# Editing a nanobody against a DUF427 protein

The target is a DUF427 domain-containing protein from the bacterial order Hyphomicrobiales, possibly just one domain of it.

Target sequence: MPHKEHPISFSVNSGLVTVRLGDLLLARSSRAVIVSEAGRPDVIYIPRHNVRMAHMQRSDKITTCPHKGAASYYSLMRDKTFVPDIAWSYENPYPAISRIAHCLSFDPKKVEIEMSDLPSGDADSEALKPGP

The binder is a 123-residue nanobody, with binding loops CDR1, CDR2 and CDR3.

Starting sequence: QVQLVESGGGLVQAGGSLRLSCAASGRTSTILQVGWFRQAPGKERESVAAIRGFSNGTHYADSVKGRFTISRDNSKNTVYLQMNSLKPEDTAVYYCAASRRWTGFTEESIKYWGQGTQVTVSS

Backbone model:
């Protein structure tokens, strides 16, 4: 049977996505991918190269989705700050979701995720700077 | 850049129903949540319900769960609040609100506000 009863679709957002924990910028991307699944809230996936991976530590947690495969989890580790399993990634996803293979999604209960317009003035060196 | 226009408010008896509408126009592409706040006389404005712009993900204040339903019609760029089993305590000005944040639907997170529509629930 085709996967018609569990459609998964991808859309490219038209803005700048930022992920923060307080004043700490964890990710900033104009190339985030929104994953929509029937009956579930949309999930924002951010390309790995737009995530400050130096603050991330791979955790022992793994979960399995019958439609996406196994998700690996990452914890925030910086100075004295530790946030367990703040993000996840499908590093070896089923082929149908290969679009997000190199992306992370953050737990929305643990971070603030915001979308804004891309800078519309002079497209100068300020375009992707962290926070206000 | 984004305008939100509410309609559907009015006077209703306790136990009755109303449906509020919020039509959005302008540059809506960065709006991640749309929902409703309300403010009763002499009280702080409070969150009522919110829906995400790309899906049916919803959130409700405890005081309205089971009685209010938020929904969206993407073809009309309109969000609805169906209010059933209304109580005098629901009397307030209801404001449509839009946020660029993925989570948290608080007054501080709101970027755009509608002008408000009065809902009055009698006796």
């Amino acid at each position: 049977m085709p996967h018609k009863e569990h459609p998964i679709s991808f859309s490219v957002n038209s803005g700048l996505v930022t992920v923060r924990l307080g004043d700490l910028l964890l990710a900033r991307s104009s190339r985030a991918v929104i994953v929509s699944e029937a009956g579930r809230p949309d999930v924002i996936y951010i390309p790995r190269h737009n995530v400050r991976m130096a603050h991330m530590q791979r955790s022992d947690k793994i979960t399995t989705c019958p439609h996406k495969g196994a998700a690996s989890y990452y914890s925030l580790m910086r100075d004295k700050t530790f946030v367990p399993d703040i993000a996840w990634s499908y590093e070896n996803p089923y082929p149908a979701i290969s679009r997000i293979a190199h992306c992370l999604s953050f737990d929305p209960k643990k971070v603030e995720i915001e979308m804004s317009d891309l800078p519309s003035g002079d497209a100068d060196s300020e375009a992707l700077k962290p926070g206000p | 850049q984004v305008q939100l226009v509410e309609s559907g408010g009015g006077l209703v008896q306790a136990g009755g129903s109303l449906r509020l509408s919020c039509a959005a126009s302008g540059r809506t592409s960065t709006i991640l949540q749309v929902g409703w706040f309300r403010q009763a006389p002499g009280k702080e404005r409070e969150s009522v319900a919110a829906i995400r712009g790309f899906s049916n993900g919803t959130h409700y204040a405890d005081s309205v769960k089971g009685r209010f339903t938020i929904s969206r019609d993407n073809s009309k760029n309109t969000v609805y609040l169906q209010m059933n089993s209304l109580k005098p305590e629901d009397t307030a000005v209801y404001y449509c609100a839009a946020s660029r944040r993925w989570t948290g639907f608080t007054e501080e997170s709101i970027k755009y506000w509608g002008q408000g529509t009065q809902v009055t629930v009698s006796s």

Numbering runs sequentially along each chain, without an antibody numbering scheme. The target site is mostly strand, including S11, I34, S36, V43, I44 and I113 to S116, bordered by loop residues such as N13, S14, D42, P108 and D117.

At the start, the nanobody's CDR1 lies against target M115 to D117, and CDR2 touches target I34. CDR3 pairs its backbone with target I113 and M115 and reaches target D42, I44 and P108. All replacements are in the nanobody, and each variant is compared with the best design so far. Nothing here is measured in a lab: the structures and the outcomes both come from computation.

## F54D/R101Y

What do an acid in CDR2 and an aromatic ring in CDR3 do?

Result: Predicted binding is weaker. F54 originally packs against target I34, while R101 forms a salt bridge with target E112. The replacements remove both the hydrophobic ring and the positive charge, but the variant has no reliable pose, and either could be responsible.

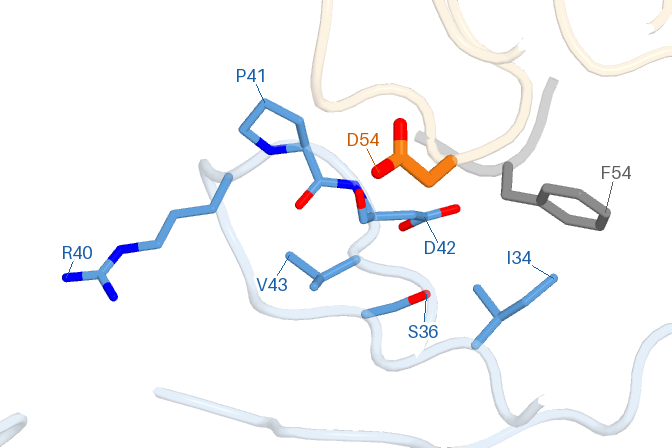
F54D overlaid on the earlier design's pose near target I34 and D42, with the old side chain gray, the new one orange and target residues blue. Each close-up shows one of several predicted models, with close polar atoms joined by dashes; some don't hold up in repeat predictions, and the text doesn't count them.

## R100K

Does it matter which basic residue sits at this CDR3 position?

Result: Predicted binding is essentially unchanged, so R100 stays. K100 keeps the backbone hydrogen bond with target M115 but loses arginine's packing against target M115 and S116. That packing seems to contribute little.

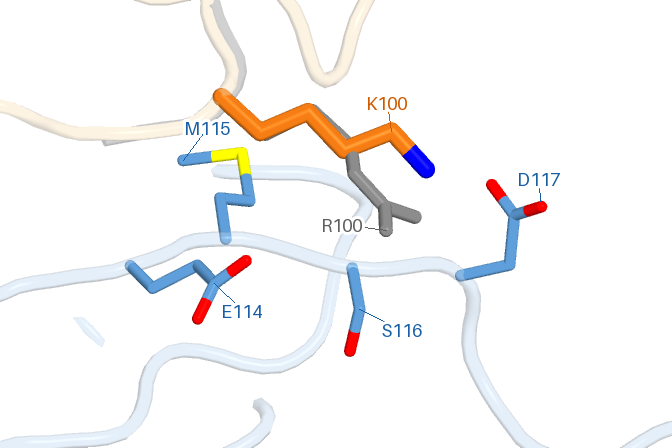
R100K beside target E114 to D117.

## F54Y/R101K

What about two conservative replacements, in CDR2 and CDR3?

Result: The pair is predicted to boost binding and becomes the best design so far. Y54 retains the contact with target I34 and also reaches target N13, a polar neighbor that may suit tyrosine. K101 preserves the salt bridge to target E112 and the packing on target E114. The new contact could explain the gain, though neither replacement is tested alone.

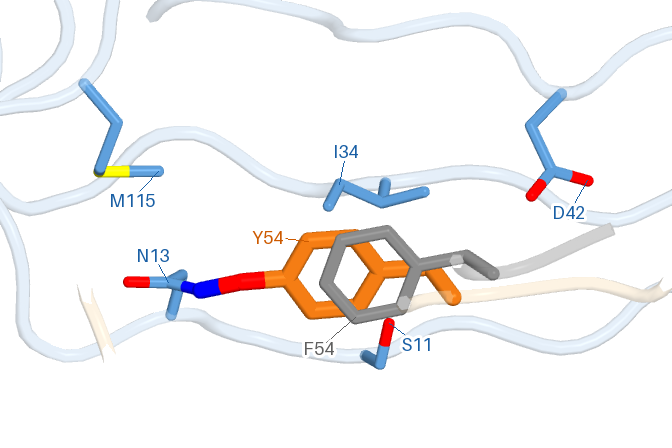
F54Y with target S11, N13 and I34.

## Y54A

What happens when this CDR2 side chain shrinks to a methyl group?

Result: The variant comes out behind in the prediction. Y54 rests against target N13 and I34, and with alanine the model cannot place the nanobody with confidence. In this version of the loop, the ring appears to provide useful packing.

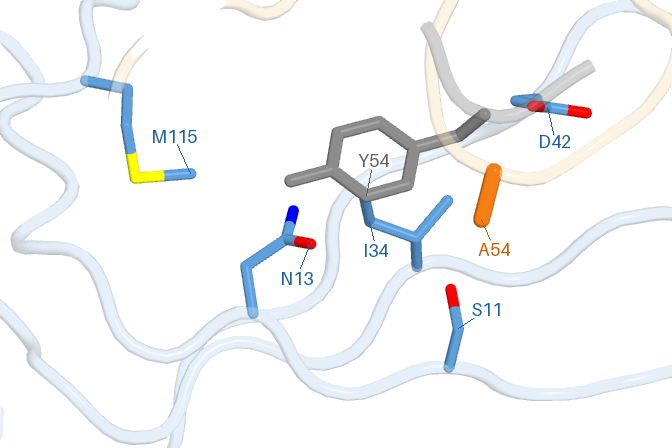
Y54A near target N13 and I34.

## R52Y

How does tyrosine compare with arginine earlier in CDR2?

Result: R52Y is predicted to diminish binding. R52 has no consistent contact with the target, and the variant yields no dependable pose, so the contacts leave this loss unexplained.

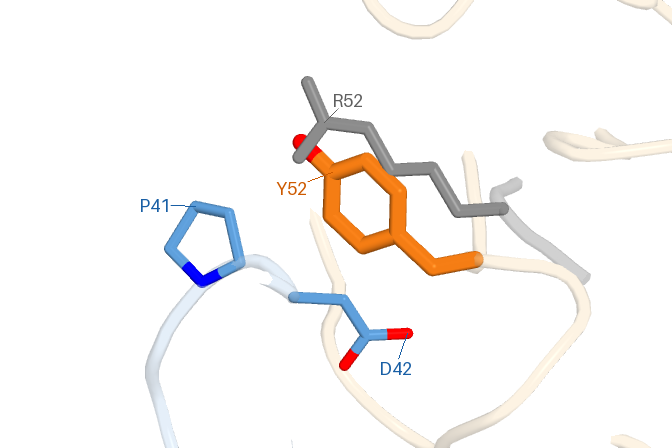
R52Y near target P41 and D42.

## S29L/Y54L/R100L

What does a leucine in each loop do?

Result: Predicted binding is much weaker. Beforehand, S29 grazes target S14 and M115, Y54 packs on target N13 and I34, and R100 pairs with the backbone of target M115. Leucine may suit these partly polar surroundings poorly, but without a trustworthy pose no single position can be blamed.

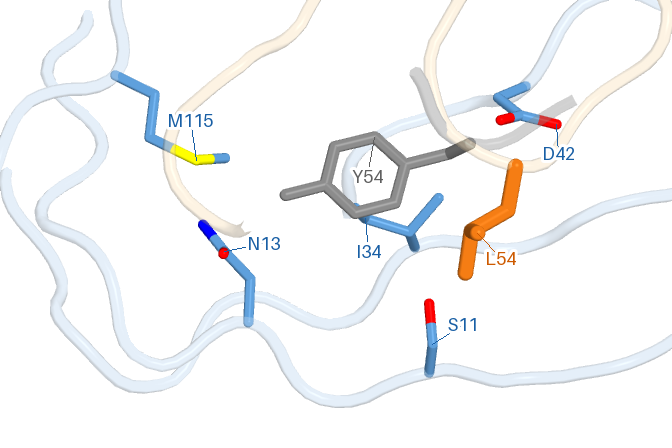
Y54L near target N13 and I34.

## G53W/Y54A/R100N

What if bulk moves one position along CDR2 while a CDR3 arginine becomes asparagine?

Result: This variant is predicted to bind more tightly, and all three replacements carry forward. N100 keeps the backbone pairing with target M115 and trades packing for a side-chain hydrogen bond to that residue's backbone, a natural job for a short amide. A54 gives up the ring contacts, but its backbone bonds to target S11. Elsewhere, the G57 backbone bonds to target D42, S29 settles against target S14, and T30 leaves target M115.

W53, like the glycine before it, makes no lasting target contact, so any effect is probably through loop shape. The credit cannot be divided, but Y54A, disfavored alone, is evidently acceptable in this company.

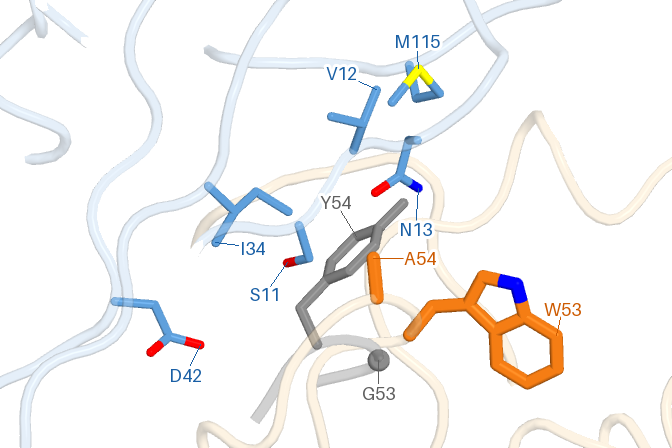
Y54A and G53W near target S11, N13 and I34.

## R52Y with W53 and A54

How does tyrosine at 52 fare in the edited CDR2?

Result: The calculation disfavors it. R52 only brushes target D42, whereas Y52 packs against target P41 and D42, and W102 gains a hydrogen bond to the D42 backbone. However, the backbone bonds from A54 to target S11 and from G57 to target D42 disappear. The added packing may come at the cost of how the loop sits.

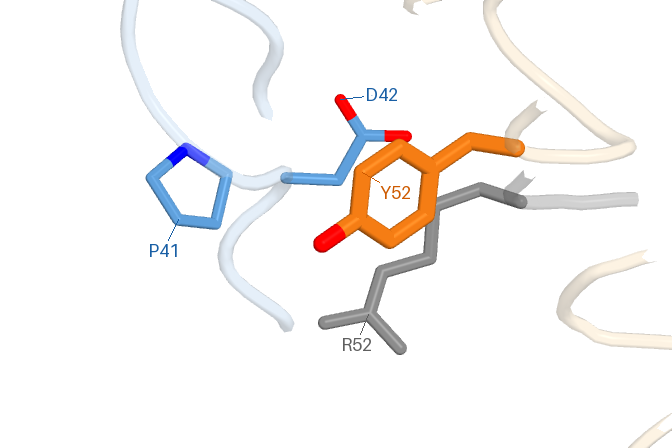
R52Y beside target P41 and D42.

## R27F/L32N

What if CDR1 trades a charge for a ring and a hydrophobic residue for an amide?

Result: The design is predicted to bind far more weakly, and its pose is uncertain. Phenylalanine cannot reproduce the salt bridge from R27 to target D117, and asparagine is a poor substitute for L32's nonpolar packing against target E114 and M115. Either loss could matter.

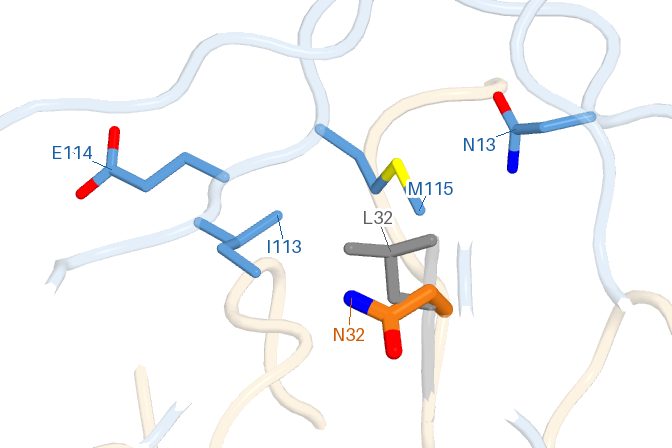
L32N near target E114 and M115.

## V34M/W102L

How do methionine in CDR1 and leucine in CDR3 perform together?

Result: They fall far behind in the prediction, with no convincing pose. Nanobody V34 has no regular target contact. W102, by contrast, lies against target I34, D42, V43, I44 and I113, and pairs with the I113 backbone. Leucine probably cannot cover this broad, mostly hydrophobic patch, although V34M may contribute too.

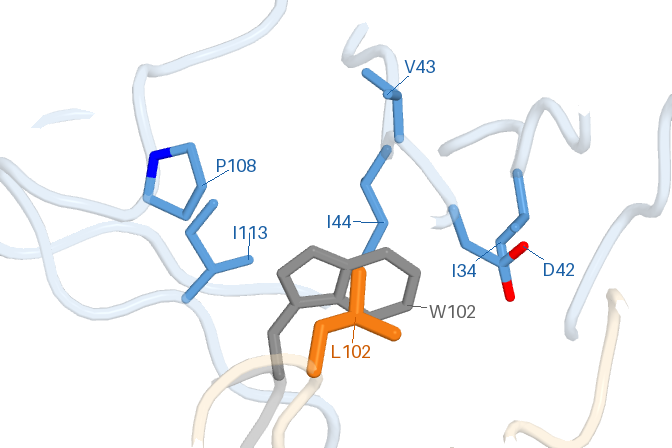
W102L among target I34, V43, I44 and I113.

## R52Y/G57A/K101R

What follows from two CDR2 replacements plus arginine in CDR3?

Result: The calculation strongly disfavors the combination. Y52 again packs on target P41 and D42. A57 loses glycine's backbone bond to target D42 and merely skims target G39 and R40. R101 loses the salt bridge that K101 now makes with target E114. The contacts of S29 with target S14 and A54 with target S11 also go. New hydrogen bonds, from N100 to target E114 and from W102 to the target D42 backbone, apparently fail to compensate.

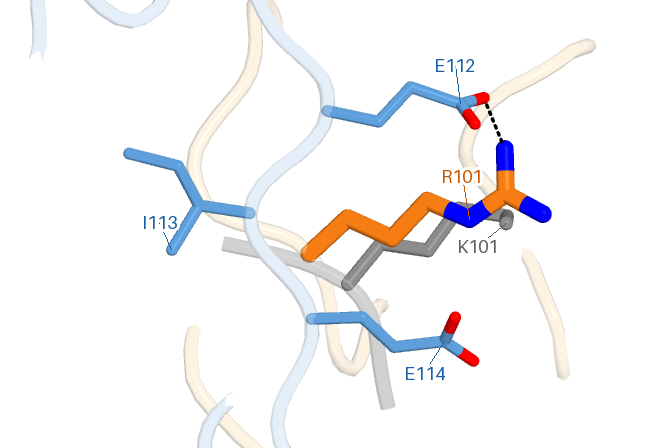
K101R beside target E112, I113 and E114.

## R52N

What does a small polar residue do at this CDR2 position?

Result: R52N is predicted to diminish binding sharply, and no clear pose emerges. R52's faint contact with target D42 hardly explains this. Since both a ring and a small amide fare worse, arginine may support the loop's shape or offer a helpful charge near the acidic site.

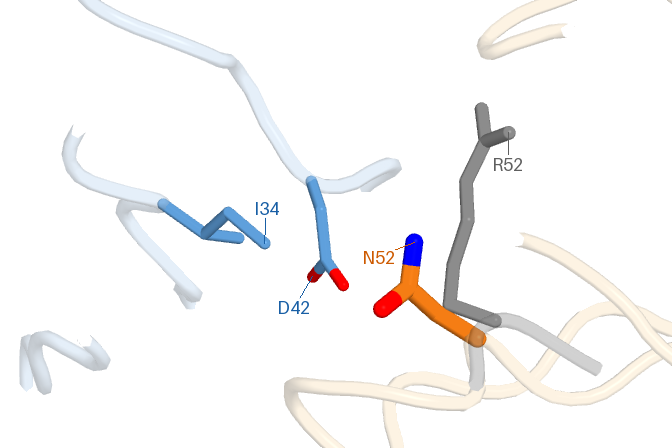
R52N near target I34 and D42.

## R27M/T30W/N100H

What about methionine and tryptophan in CDR1, with histidine in CDR3?

Result: Predicted binding is far weaker. The original residues all meet one stretch of the target: R27 forms a salt bridge with D117, T30 rests on S116 and D117, and N100 bonds to the M115 backbone. Lost charge or crowding by the rings could be at fault, but the pose is too uncertain to tell.

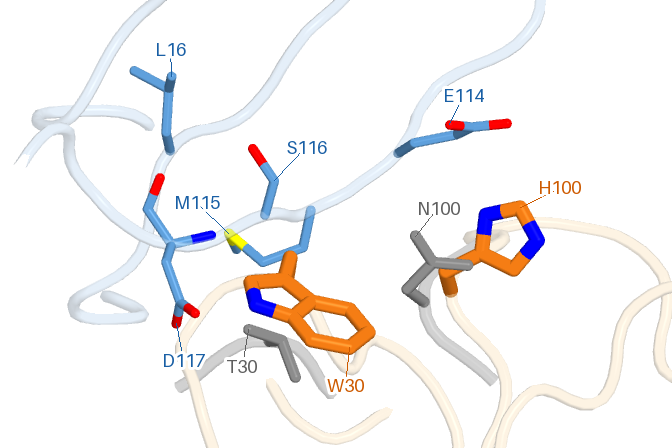
T30W and N100H overlaid on the earlier design's pose, beside target E114 to D117.

## S29G/N56Y/G57I

What happens when CDR1 loses a side chain and CDR2 gains bulk?

Result: This variant comes out well behind in the prediction. G29 retains only a trace of serine's contact with target S14, and Y56 loses asparagine's light touch on target D42. I57 packs against target D42 in place of glycine's backbone bond, and the bond from A54 to target S11 vanishes. Larger residues may keep the CDR2 backbone from approaching closely.

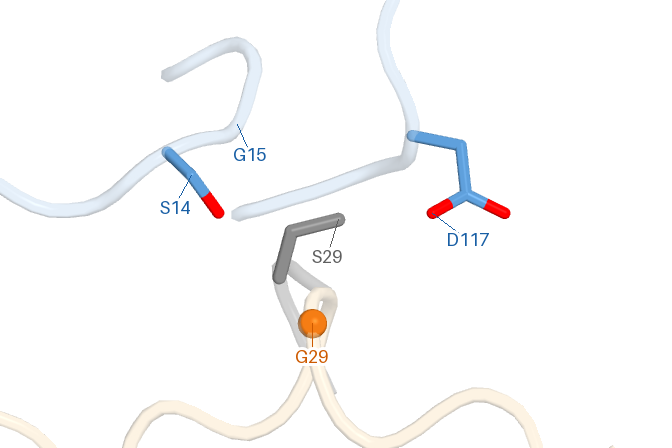
S29G near target S14, G15 and D117.

## S99R/W102L

How does CDR3 respond to arginine at 99 and leucine at 102?

Result: The pair is predicted to bind much more weakly and gives no reliable pose. S99 has no steady target partner, while W102 covers the patch around target I34, I44 and I113. Both variants containing W102L suffer heavily, which points toward the tryptophan without isolating it.

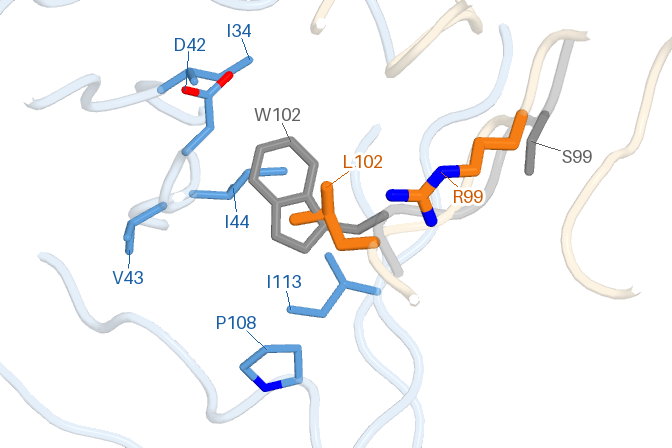
W102L and S99R, with target I34, I44, P108 and I113.

## S55G

What does removing a serine side chain from CDR2 do?

Result: Predicted binding is stronger, and S55G joins the best design so far. The hydrogen bond from S55 to target D42 goes, as does that from A54 to target S11, and G55 only lightly touches target S11, I34, S36 and D42. Its neighbor N56, however, now packs against target S36 and bonds through its backbone to target D42. Glycine's flexibility plausibly lets the loop settle into a better fit.

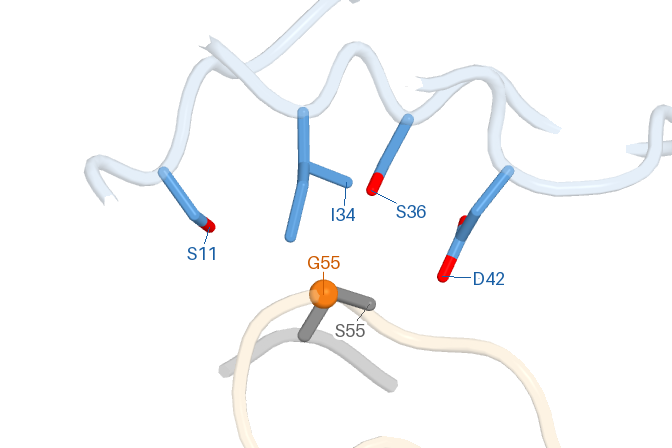
S55G near target S11, I34, S36 and D42.

## R52Y/G104P

What about tyrosine in CDR2 together with proline in CDR3?

Result: These replacements are strongly disfavored by the calculation. Y52 packs on target P41 and D42, and backbone bonds form from A54 to target S11 and from N56 to target S36. Meanwhile, S29 leaves target S14 and L32 leaves target E114. Position 104 has no stable target contact before or after. Proline could strain CDR3, but its effect cannot be separated from that of R52Y.

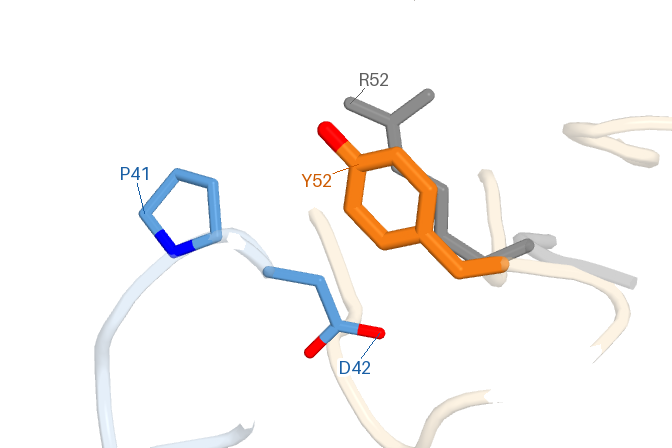
R52Y with target P41 and D42.

## R52Y/K101R

And how does that tyrosine fare alongside arginine in CDR3?

Result: The variant is predicted to bind far more weakly. Y52 presses against target D42 where R52 only grazes it, R101 keeps the salt bridge to target E114 and adds packing there, and S29 loses target S14. These modest shifts do not explain so large a drop, though R52Y is also disfavored alone in earlier designs.

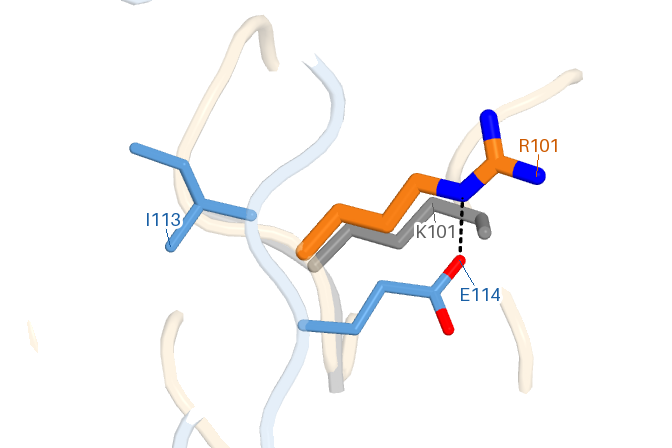
K101R beside target I113 and E114.

## The final design

The best design overall carries G53W/F54A/S55G/R100N/R101K. It comes out far ahead of the start in the prediction, with a confidently modelled interface.

Final sequence: QVQLVESGGGLVQAGGSLRLSCAASGRTSTILQVGWFRQAPGKERESVAAIRWAGNGTHYADSVKGRFTISRDNSKNTVYLQMNSLKPEDTAVYYCAASNKWTGFTEESIKYWGQGTQVTVSS

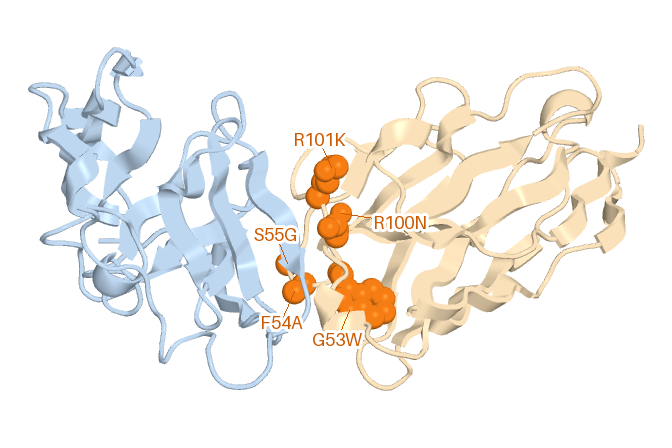
The final complex, with the target pale blue, the binder pale orange and side chains that differ from the start as orange spheres.

## What this target wants from a binder

The predictions favor a CDR3 that pairs with the backbone of target I113 and M115. A large aromatic, W102, covers the hydrophobic patch of target I34, V43, I44 and I113, with T103 resting on target P108. A short amide at 100 adds a bond to the strand, and lysine at 101 meets acidic target E114.

In CDR1, the favored design keeps positive R27 opposite target D117, small polar S29 and T30 near target S14, S116 and D117, and hydrophobic L32 against target M115. Most of the evidence for these side chains, as for those in CDR3, comes from combined replacements.

In CDR2, the predictions favor glycines at 55 and 57 around N56, with backbone bonds to target D42. Alanine at 54 is favored only in designs that also carry W53 and N100.

The calculations argue against replacing R52, despite its scant contact, and against combinations that shrink W102, remove the charge at 27 or 101, or add bulk at 56 and 57. Extra contacts alone do not ensure stronger predicted binding: here, how the whole loop sits seems to matter more.